The target is the A9CJY8-like N-terminal domain-containing protein of a Marinimicrobia bacterium, and the sequence used may represent only one domain of it.

Target sequence: MNGLKLKILNDEYAMHQLPPDGKIPKDVFKADFYSITKTDEELSIIAEARIPIKSNKVETDYSCMKLIGEFEVLTTGIWASITTILGPMQEFQSRQLQHTNRLFFS

Starting design, a 76-residue minibinder: SLSEEEARERRKILLREKMREIQREFEQMSFGSLEEGAEELLRRLRAAGLPVPVVRDPARAIAFFIPREPKPGESN

Backbone model:
Amino acid sequence: MNGLKLKILNDEYAMHQLPPDGKIPKDVFKADFYSITKTDEELSIIAEARIPIKSNKVETDYSCMKLIGEFEVLTTGIWASITTILGPMQEFQSRQLQHTNRLFFS
Amino acid sequence: SLSEEEARERRKILLREKMREIQREFEQMSFGSLEEGAEELLRRLRAAGLPVPVVRDPARAIAFFIPREPKPGESN
């Protein structure tokens, strides 16, 4: 039994570094796939290389492998992280995260 | 220059060939969780000599962003 699927994405990706208090450009949300990570040192945005993003630093030439699990109706670990950090904002944040992955609750 | 562009393209092709080999091997395996699969994928990427990936965990998936070359300061 193989409960996981490993995909190789066709697009190339770029990683952008912005200040930790920087604003996320709206064009990022228009991408087919993006990832946004904030730390106390920076705001990191990963998106398809074709998306123009003004940033302090950019690293290009990333390829992507995506590991996908088949799950029953239960929530993934991303929800656990959101619940722990942002609790009261969960409904708003979950709609934004669903833009990059479809999450269904029953 | 053109010579540098050709070298970058060759490295891209080699990277993707290694990714396909890992993909084929991975699909013959079984895992009890997404985390176990991610740990094994990470081990295989490192064993293949690939640079350290940037890893993200969107819902129902884990994405590994693999640079063509190591970032400055990541040698060793």

The site centres on the edge of a target β-strand. In the starting model, the binder's second strand and the loop before it pair with this edge through backbone hydrogen bonds to target Ser63, Met65, Leu67 and Gly69. On one side, the binder's two helices cover a hydrophobic patch formed by target Leu4, Leu6, Ile8, Met65 and Leu67. On the other, its strands face target Tyr13, Met15, Phe33, Ile46 and Tyr62. The acidic target residues Glu12, Glu59 and Asp61 lie toward one end of the site.

All structures and outcomes here are computed, and none has been measured in a laboratory. Each mutant is made from, and compared with, the best design so far, called the reference.

## Ala63→Arg

Binder Ala63, in the second strand, only grazes target Phe33, Cys64, Met65 and Lys66. With arginine in its place, predicted binding is improved, and the mutant becomes the reference. The pose shifts, and Arg63 lies against target Phe33, Cys64 and Lys66. The longer side chain probably covers enough additional surface to outweigh the nearby positive charge of that lysine.

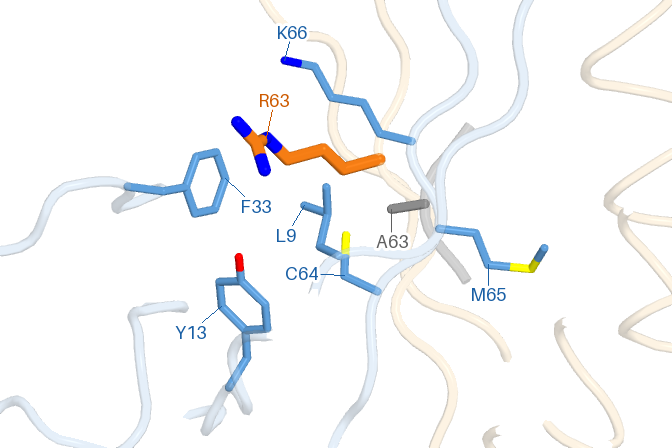
Ala63→Arg, with the old side chain in gray, the new one in orange, and target residues including Phe33, Cys64 and Lys66 in blue. Only one of the repeated predictions is pictured each time, with dashes for its possible hydrogen bonds; the text goes by what most predictions agree on, which may be fewer bonds.

## Phe65→Val

Further along the same strand, binder Phe65 sits among target Tyr13, Phe33, Ile46, Tyr62 and Cys64. Valine is strongly disfavored by the calculation. It makes no lasting contact with the target, and the binder adopts a different pose. Although valine suits β-strands, it appears too short to fill this largely aromatic pocket.

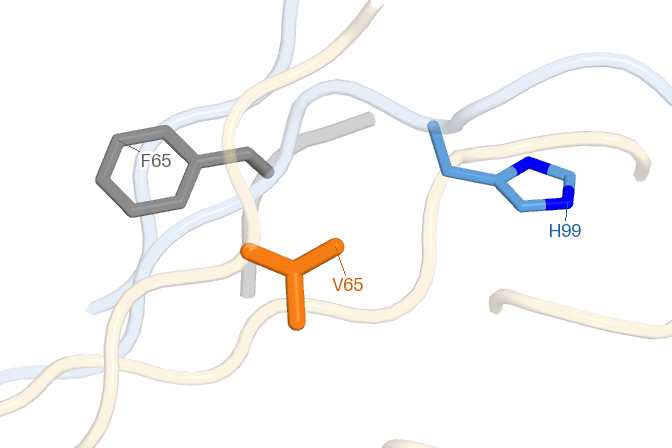
Phe65→Val, with the old binder laid onto the new pose and target His99 drawn.

## Arg60→Asp

Binder Arg60, in the loop before the second strand, forms a backbone hydrogen bond with target Gly69. The charge reversal comes out ahead in the prediction and is carried forward. In a shifted pose, Asp60 keeps that bond and rests against target Gly69 and Glu72. A short side chain may fit this loop better, but the contacts do not explain why an acid is favored beside a glutamate.

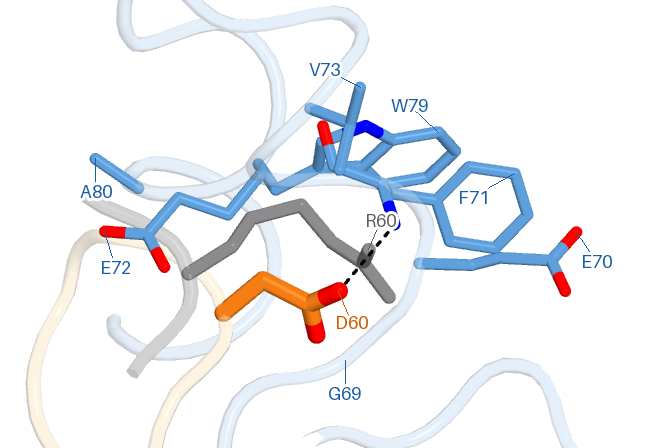
Arg60→Asp beside target Gly69, Glu70, Phe71 and Glu72.

## Ile66→Phe

Binder Ile66 pairs with the backbone of target Ser63 and sets its side chain against target Met65. Predicted binding is greatly reduced by phenylalanine. The new residue keeps the backbone bond and touches target Ser63, Cys64 and Met65, but the pose moves. The ring may be too bulky for this seam between the strands, so wider contact need not mean a better fit.

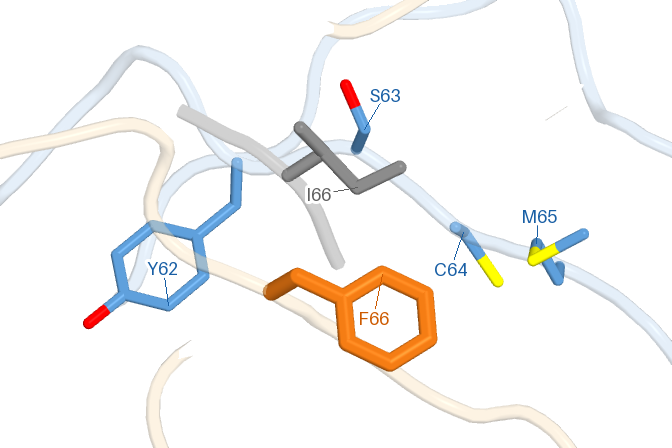
Ile66→Phe with target Tyr62, Ser63, Cys64 and Met65.

## Arg56→Phe

Binder Arg56, in the first strand, reaches target Ser35, Thr37 and Ile46 in the starting model but has no persistent partner in the reference. The phenylalanine mutant falls far behind in the prediction. Phe56 meets target Ser35, and as the pose shifts, binder Pro53, Val55 and Asp60 lose their packing against target Tyr62, Ser35 and Gly69, respectively. Accommodating the ring plausibly disturbs the seating of the strand and the following loop.

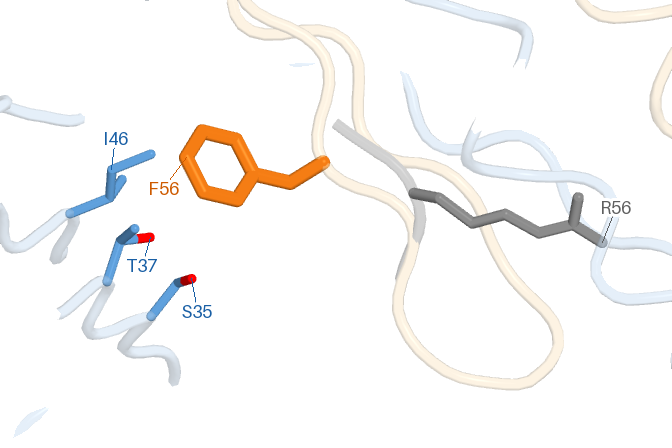
Arg56→Phe near target Ser35, Thr37 and Ile46, with the old binder laid onto the new pose.

## Arg63→Lys

This replacement keeps the positive charge of binder Arg63, which contacts target Phe33, Cys64 and Lys66. Lysine is disfavored by the calculation, so arginine stays. Lys63 touches the same residues, but the pose shifts and binder Asp60 loses its backbone bond and packing with target Gly69. Since arginine is preferred to both alanine and lysine, its broad, flat guanidinium group may matter more than charge alone.

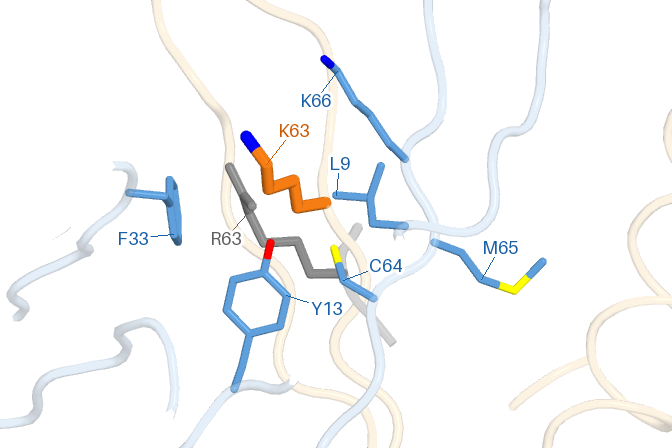
Arg63→Lys among target residues including Phe33, Cys64 and Lys66.

## Ala59→Val, Asp60→Leu and Ala61→Met

Three consecutive binder residues become larger and more hydrophobic. In the reference, Ala59 touches target Glu72, Asp60 engages target Gly69 and Glu72, and Ala61 meets target Lys66 and Ile68. Predicted binding is sharply reduced, and the binder can no longer be placed with confidence. Crowding where the loop enters the strand is a possible cause, but no single replacement can be blamed.

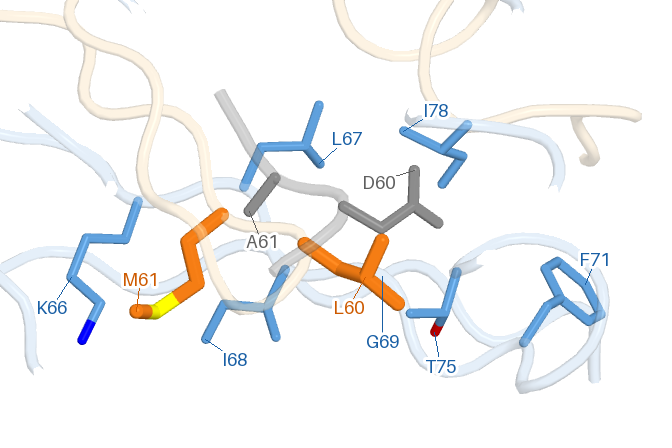
Asp60→Leu and Ala61→Met with target residues including Lys66, Ile68, Gly69 and Phe71.

## Glu35→Gln, Pro58→Val and Asp60→Asn

Binder Glu35, in the second helix, has no regular target partner, whereas in the loop Pro58 touches target Ala80 and Asp60 contacts target Gly69 and Glu72. This combination is heavily disfavored by the calculation and yields no reliable pose. Losing the rigidity of proline or the charge of aspartate could unsettle the loop, although the three effects cannot be separated.

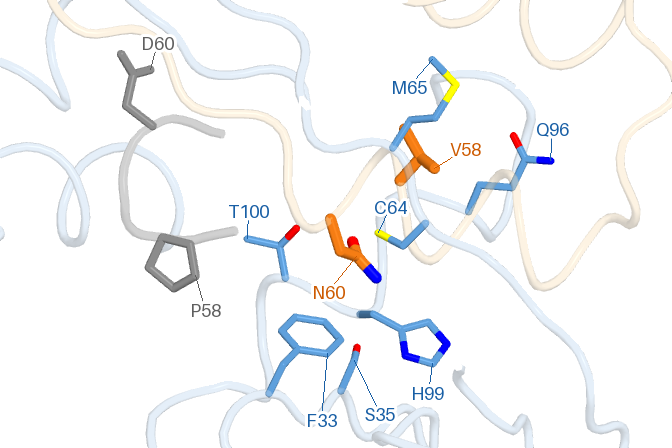
Asp60→Asn and Pro58→Val, with the mutant laid onto the reference pose and target residues including Phe33, Ser35 and Gln96 drawn.

## Arg16→Asn

Binder Arg16, in the first helix, donates a hydrogen bond to the backbone of target Leu9. Predicted binding is essentially unchanged with asparagine, and the reference is retained. Asn16 has no consistent target contact, while binder Arg68 trades its salt bridge with target Asp61 for contacts with target Glu12 and Ser63. The original hydrogen bond seems either dispensable or offset by such rearrangements.

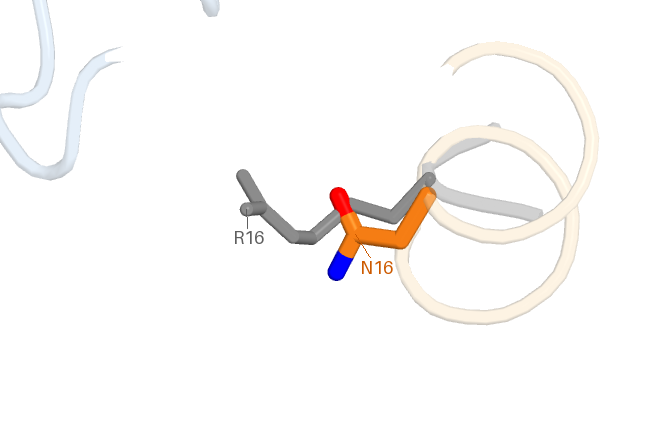
Arg16→Asn, with the old binder laid onto the new pose and no target residue close enough to draw.

## Leu41→Ile

From the second helix, binder Leu41 leans on target Leu6. The isoleucine mutant comes out about level in the prediction and is not adopted. Ile41 reaches both target Leu6 and Leu67 in a shifted pose, which suggests that this part of the hydrophobic patch accepts either aliphatic shape.

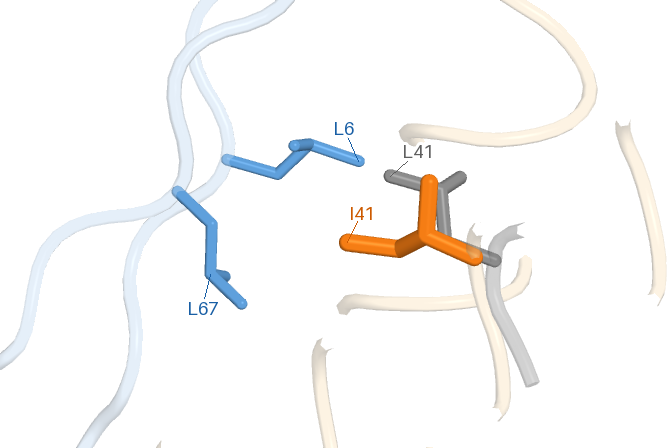
Leu41→Ile beside target Leu6 and Leu67.

## Met19→Phe, Ser30→Lys and Ile66→Ser

Binder Met19, in the first helix, lies against target Ile8, Ser63 and Met65, and the loop residue Ser30 brushes target Met1 and Asn2. Binder Ile66 pairs with target Ser63 and also covers target Met65. The mutant ends far behind in the prediction, with no dependable placement of the binder. Enlarging one residue over Met65 while making the other small and polar may spoil their shared packing, but none of the replacements is tested alone.

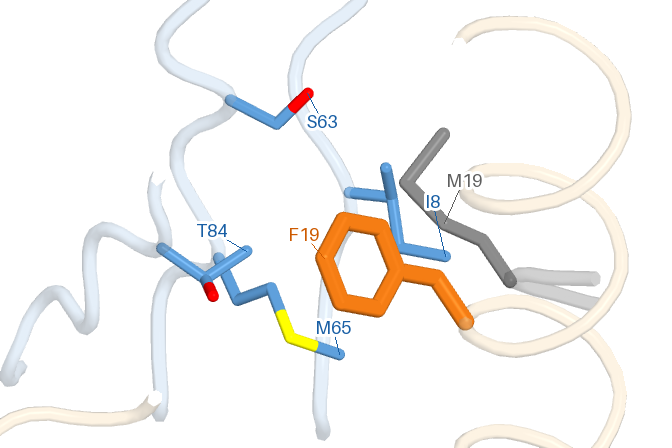
Met19→Phe with target Ile8, Ser63, Met65 and Thr84.

## Pro53→His

Binder Pro53, in the first strand, contacts target Met15 and Tyr62. Histidine is favored by the calculation and enters the reference. His53 lies against target Met15 and Ile46, while binder Val55 loses contact with target Ser35. The imidazole ring may fit this surface better, and removing proline also restores a backbone NH, which generally suits a strand.

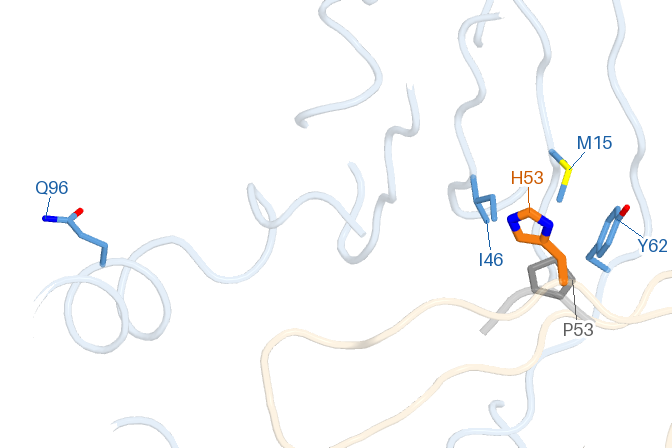
Pro53→His with target Met15, Ile46, Tyr62 and Gln96.

## Pro51→Glu, Ala61→Val and Pro67→Lys

Binder Pro51, in the first strand, makes no sustained target contact. In the second strand, Ala61 touches target Lys66 and Ile68, and Pro67 touches target Tyr62. Predicted binding is improved, and all three replacements are carried forward.

Glu51 hydrogen-bonds to target Tyr62, and Val61 keeps the partners of the alanine. Lys67 stays against Tyr62 while adding a salt bridge to target Glu59 and a hydrogen bond to the backbone of target Thr60. As the pose shifts, binder Arg8 engages target Thr60 and Asp61, and binder Arg68 loses its backbone bond to the latter. Better polar complementarity at the acidic end of the site is a likely reason, though the credit cannot be divided.

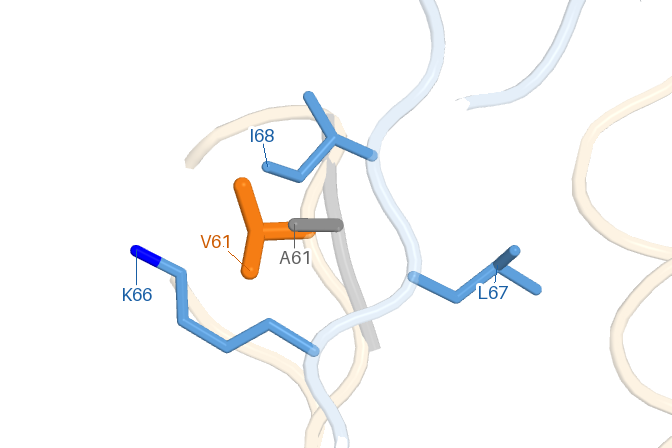
Ala61→Val near target Lys66, Leu67 and Ile68, with the old binder laid onto the new pose.

## Gly37→Asn, Arg43→Gln and Ile62→Leu

In the binder's second helix, Gly37 makes glancing contact with target Leu4 and Leu67, and Arg43 has no stable target partner. Binder Ile62 pairs with the backbone of target Leu67. Together the replacements reduce predicted binding and are discarded. Leu62 keeps the backbone bond, Asn37 only skims Leu67, and Gln43 remains unengaged, but binder Phe26, Phe31 and Leu34 all lose contact with target Leu4. Altered packing within the binder may loosen its cover of the hydrophobic patch, though the replacement responsible is unknown.

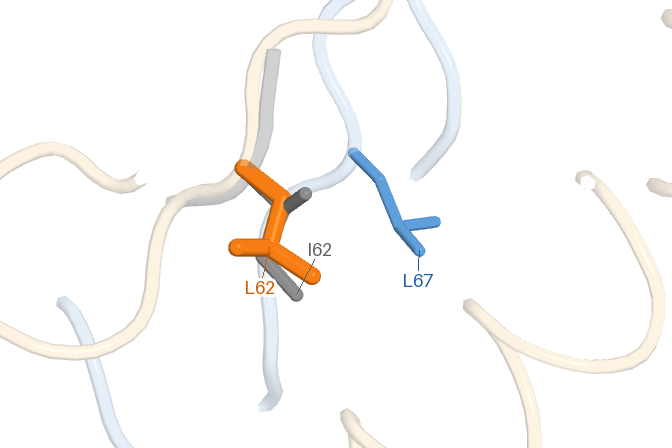
Ile62→Leu beside target Leu67, with the old binder laid onto the new pose.

## Phe65→Leu

In the reference, binder Phe65 is surrounded by target Tyr13, Phe33, Ile46 and Cys64. The calculation strongly disfavors leucine. Leu65 retains the other partners but loses target Phe33, and binder Arg8 loses its hydrogen bond to target Thr60. Taken with the valine mutant, this suggests that hydrophobicity is insufficient and that the pocket needs the reach and flat face of an aromatic ring.

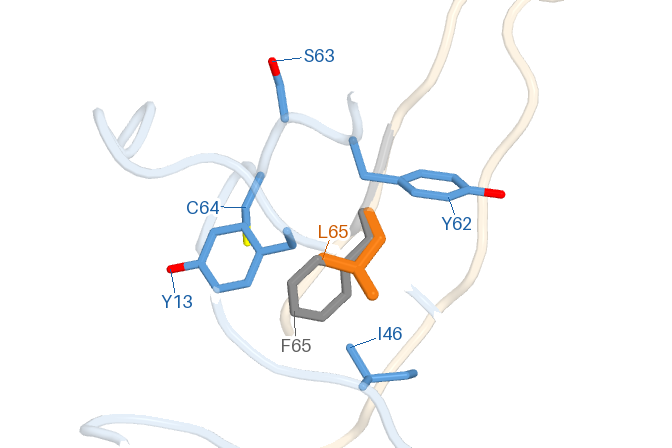
Phe65→Leu near target Tyr13, Ile46, Tyr62 and Cys64, with the old binder laid onto the new pose.

## Glu69→Pro

Binder Glu69, at the end of the second strand, lies close to the similarly charged target Glu59. Proline leaves predicted binding about unchanged and is not kept. Pro69 makes no lasting target contact. The repulsion it removes is perhaps weak, or its removal is balanced by the cost of proline in a strand.

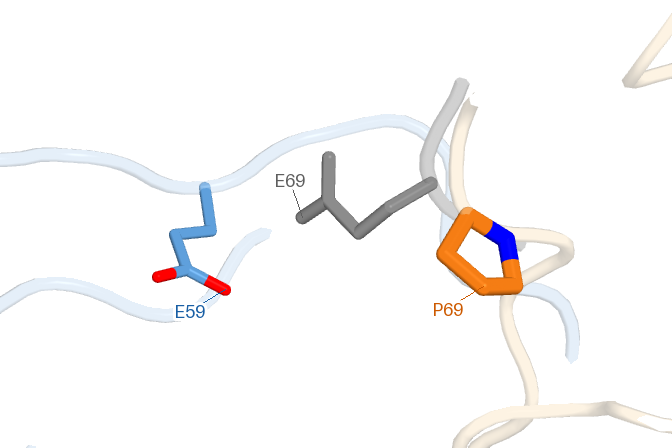
Glu69→Pro with target Glu59.

## The resulting design and the preferences of the site

The best design overall carries Pro51→Glu, Pro53→His, Arg60→Asp, Ala61→Val, Ala63→Arg and Pro67→Lys. It comes out far ahead of the starting design in the prediction, and its interface is modelled with confidence.

Final sequence: SLSEEEARERRKILLREKMREIQREFEQMSFGSLEEGAEELLRRLRAAGLEVHVVRDPADVIRFFIKREPKPGESN

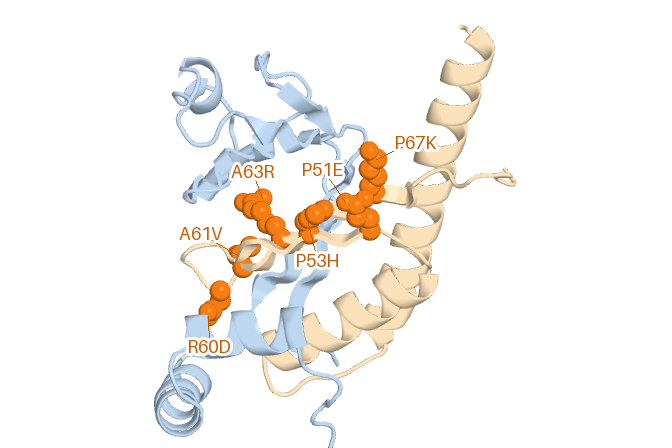
The whole final complex, with the target in pale blue, the binder in pale orange, and side chains that differ from the start as orange spheres.

The predictions favor a binder that pairs with the target's strand edge through the backbone of binder positions 60, 62, 64 and 66, with closely fitted side chains along it. They prefer phenylalanine at 65 for the pocket lined by target Tyr13, Phe33 and Ile46, arginine at 63 over alanine or lysine, isoleucine at 66 over phenylalanine, and aspartate at 60 over arginine. Histidine is favored at 53, against target Met15. Glu51, Val61 and Lys67 are favored as a set, with the charged pair engaging target Tyr62 and Glu59.

On the helical side, the favored models keep binder Met19, Phe26, Phe31, Leu34 and Leu41 over the hydrophobic patch, with isoleucine also tolerated at 41. The replacements tried at binder positions 16 and 69 make little difference. The predictions argue against smaller aliphatic residues at 65 and against phenylalanine at 56 or 66. Less specifically, they disfavor the combined changes tried in the loop around binder position 60, and those that alter the packing over target Met65 or uncover target Leu4.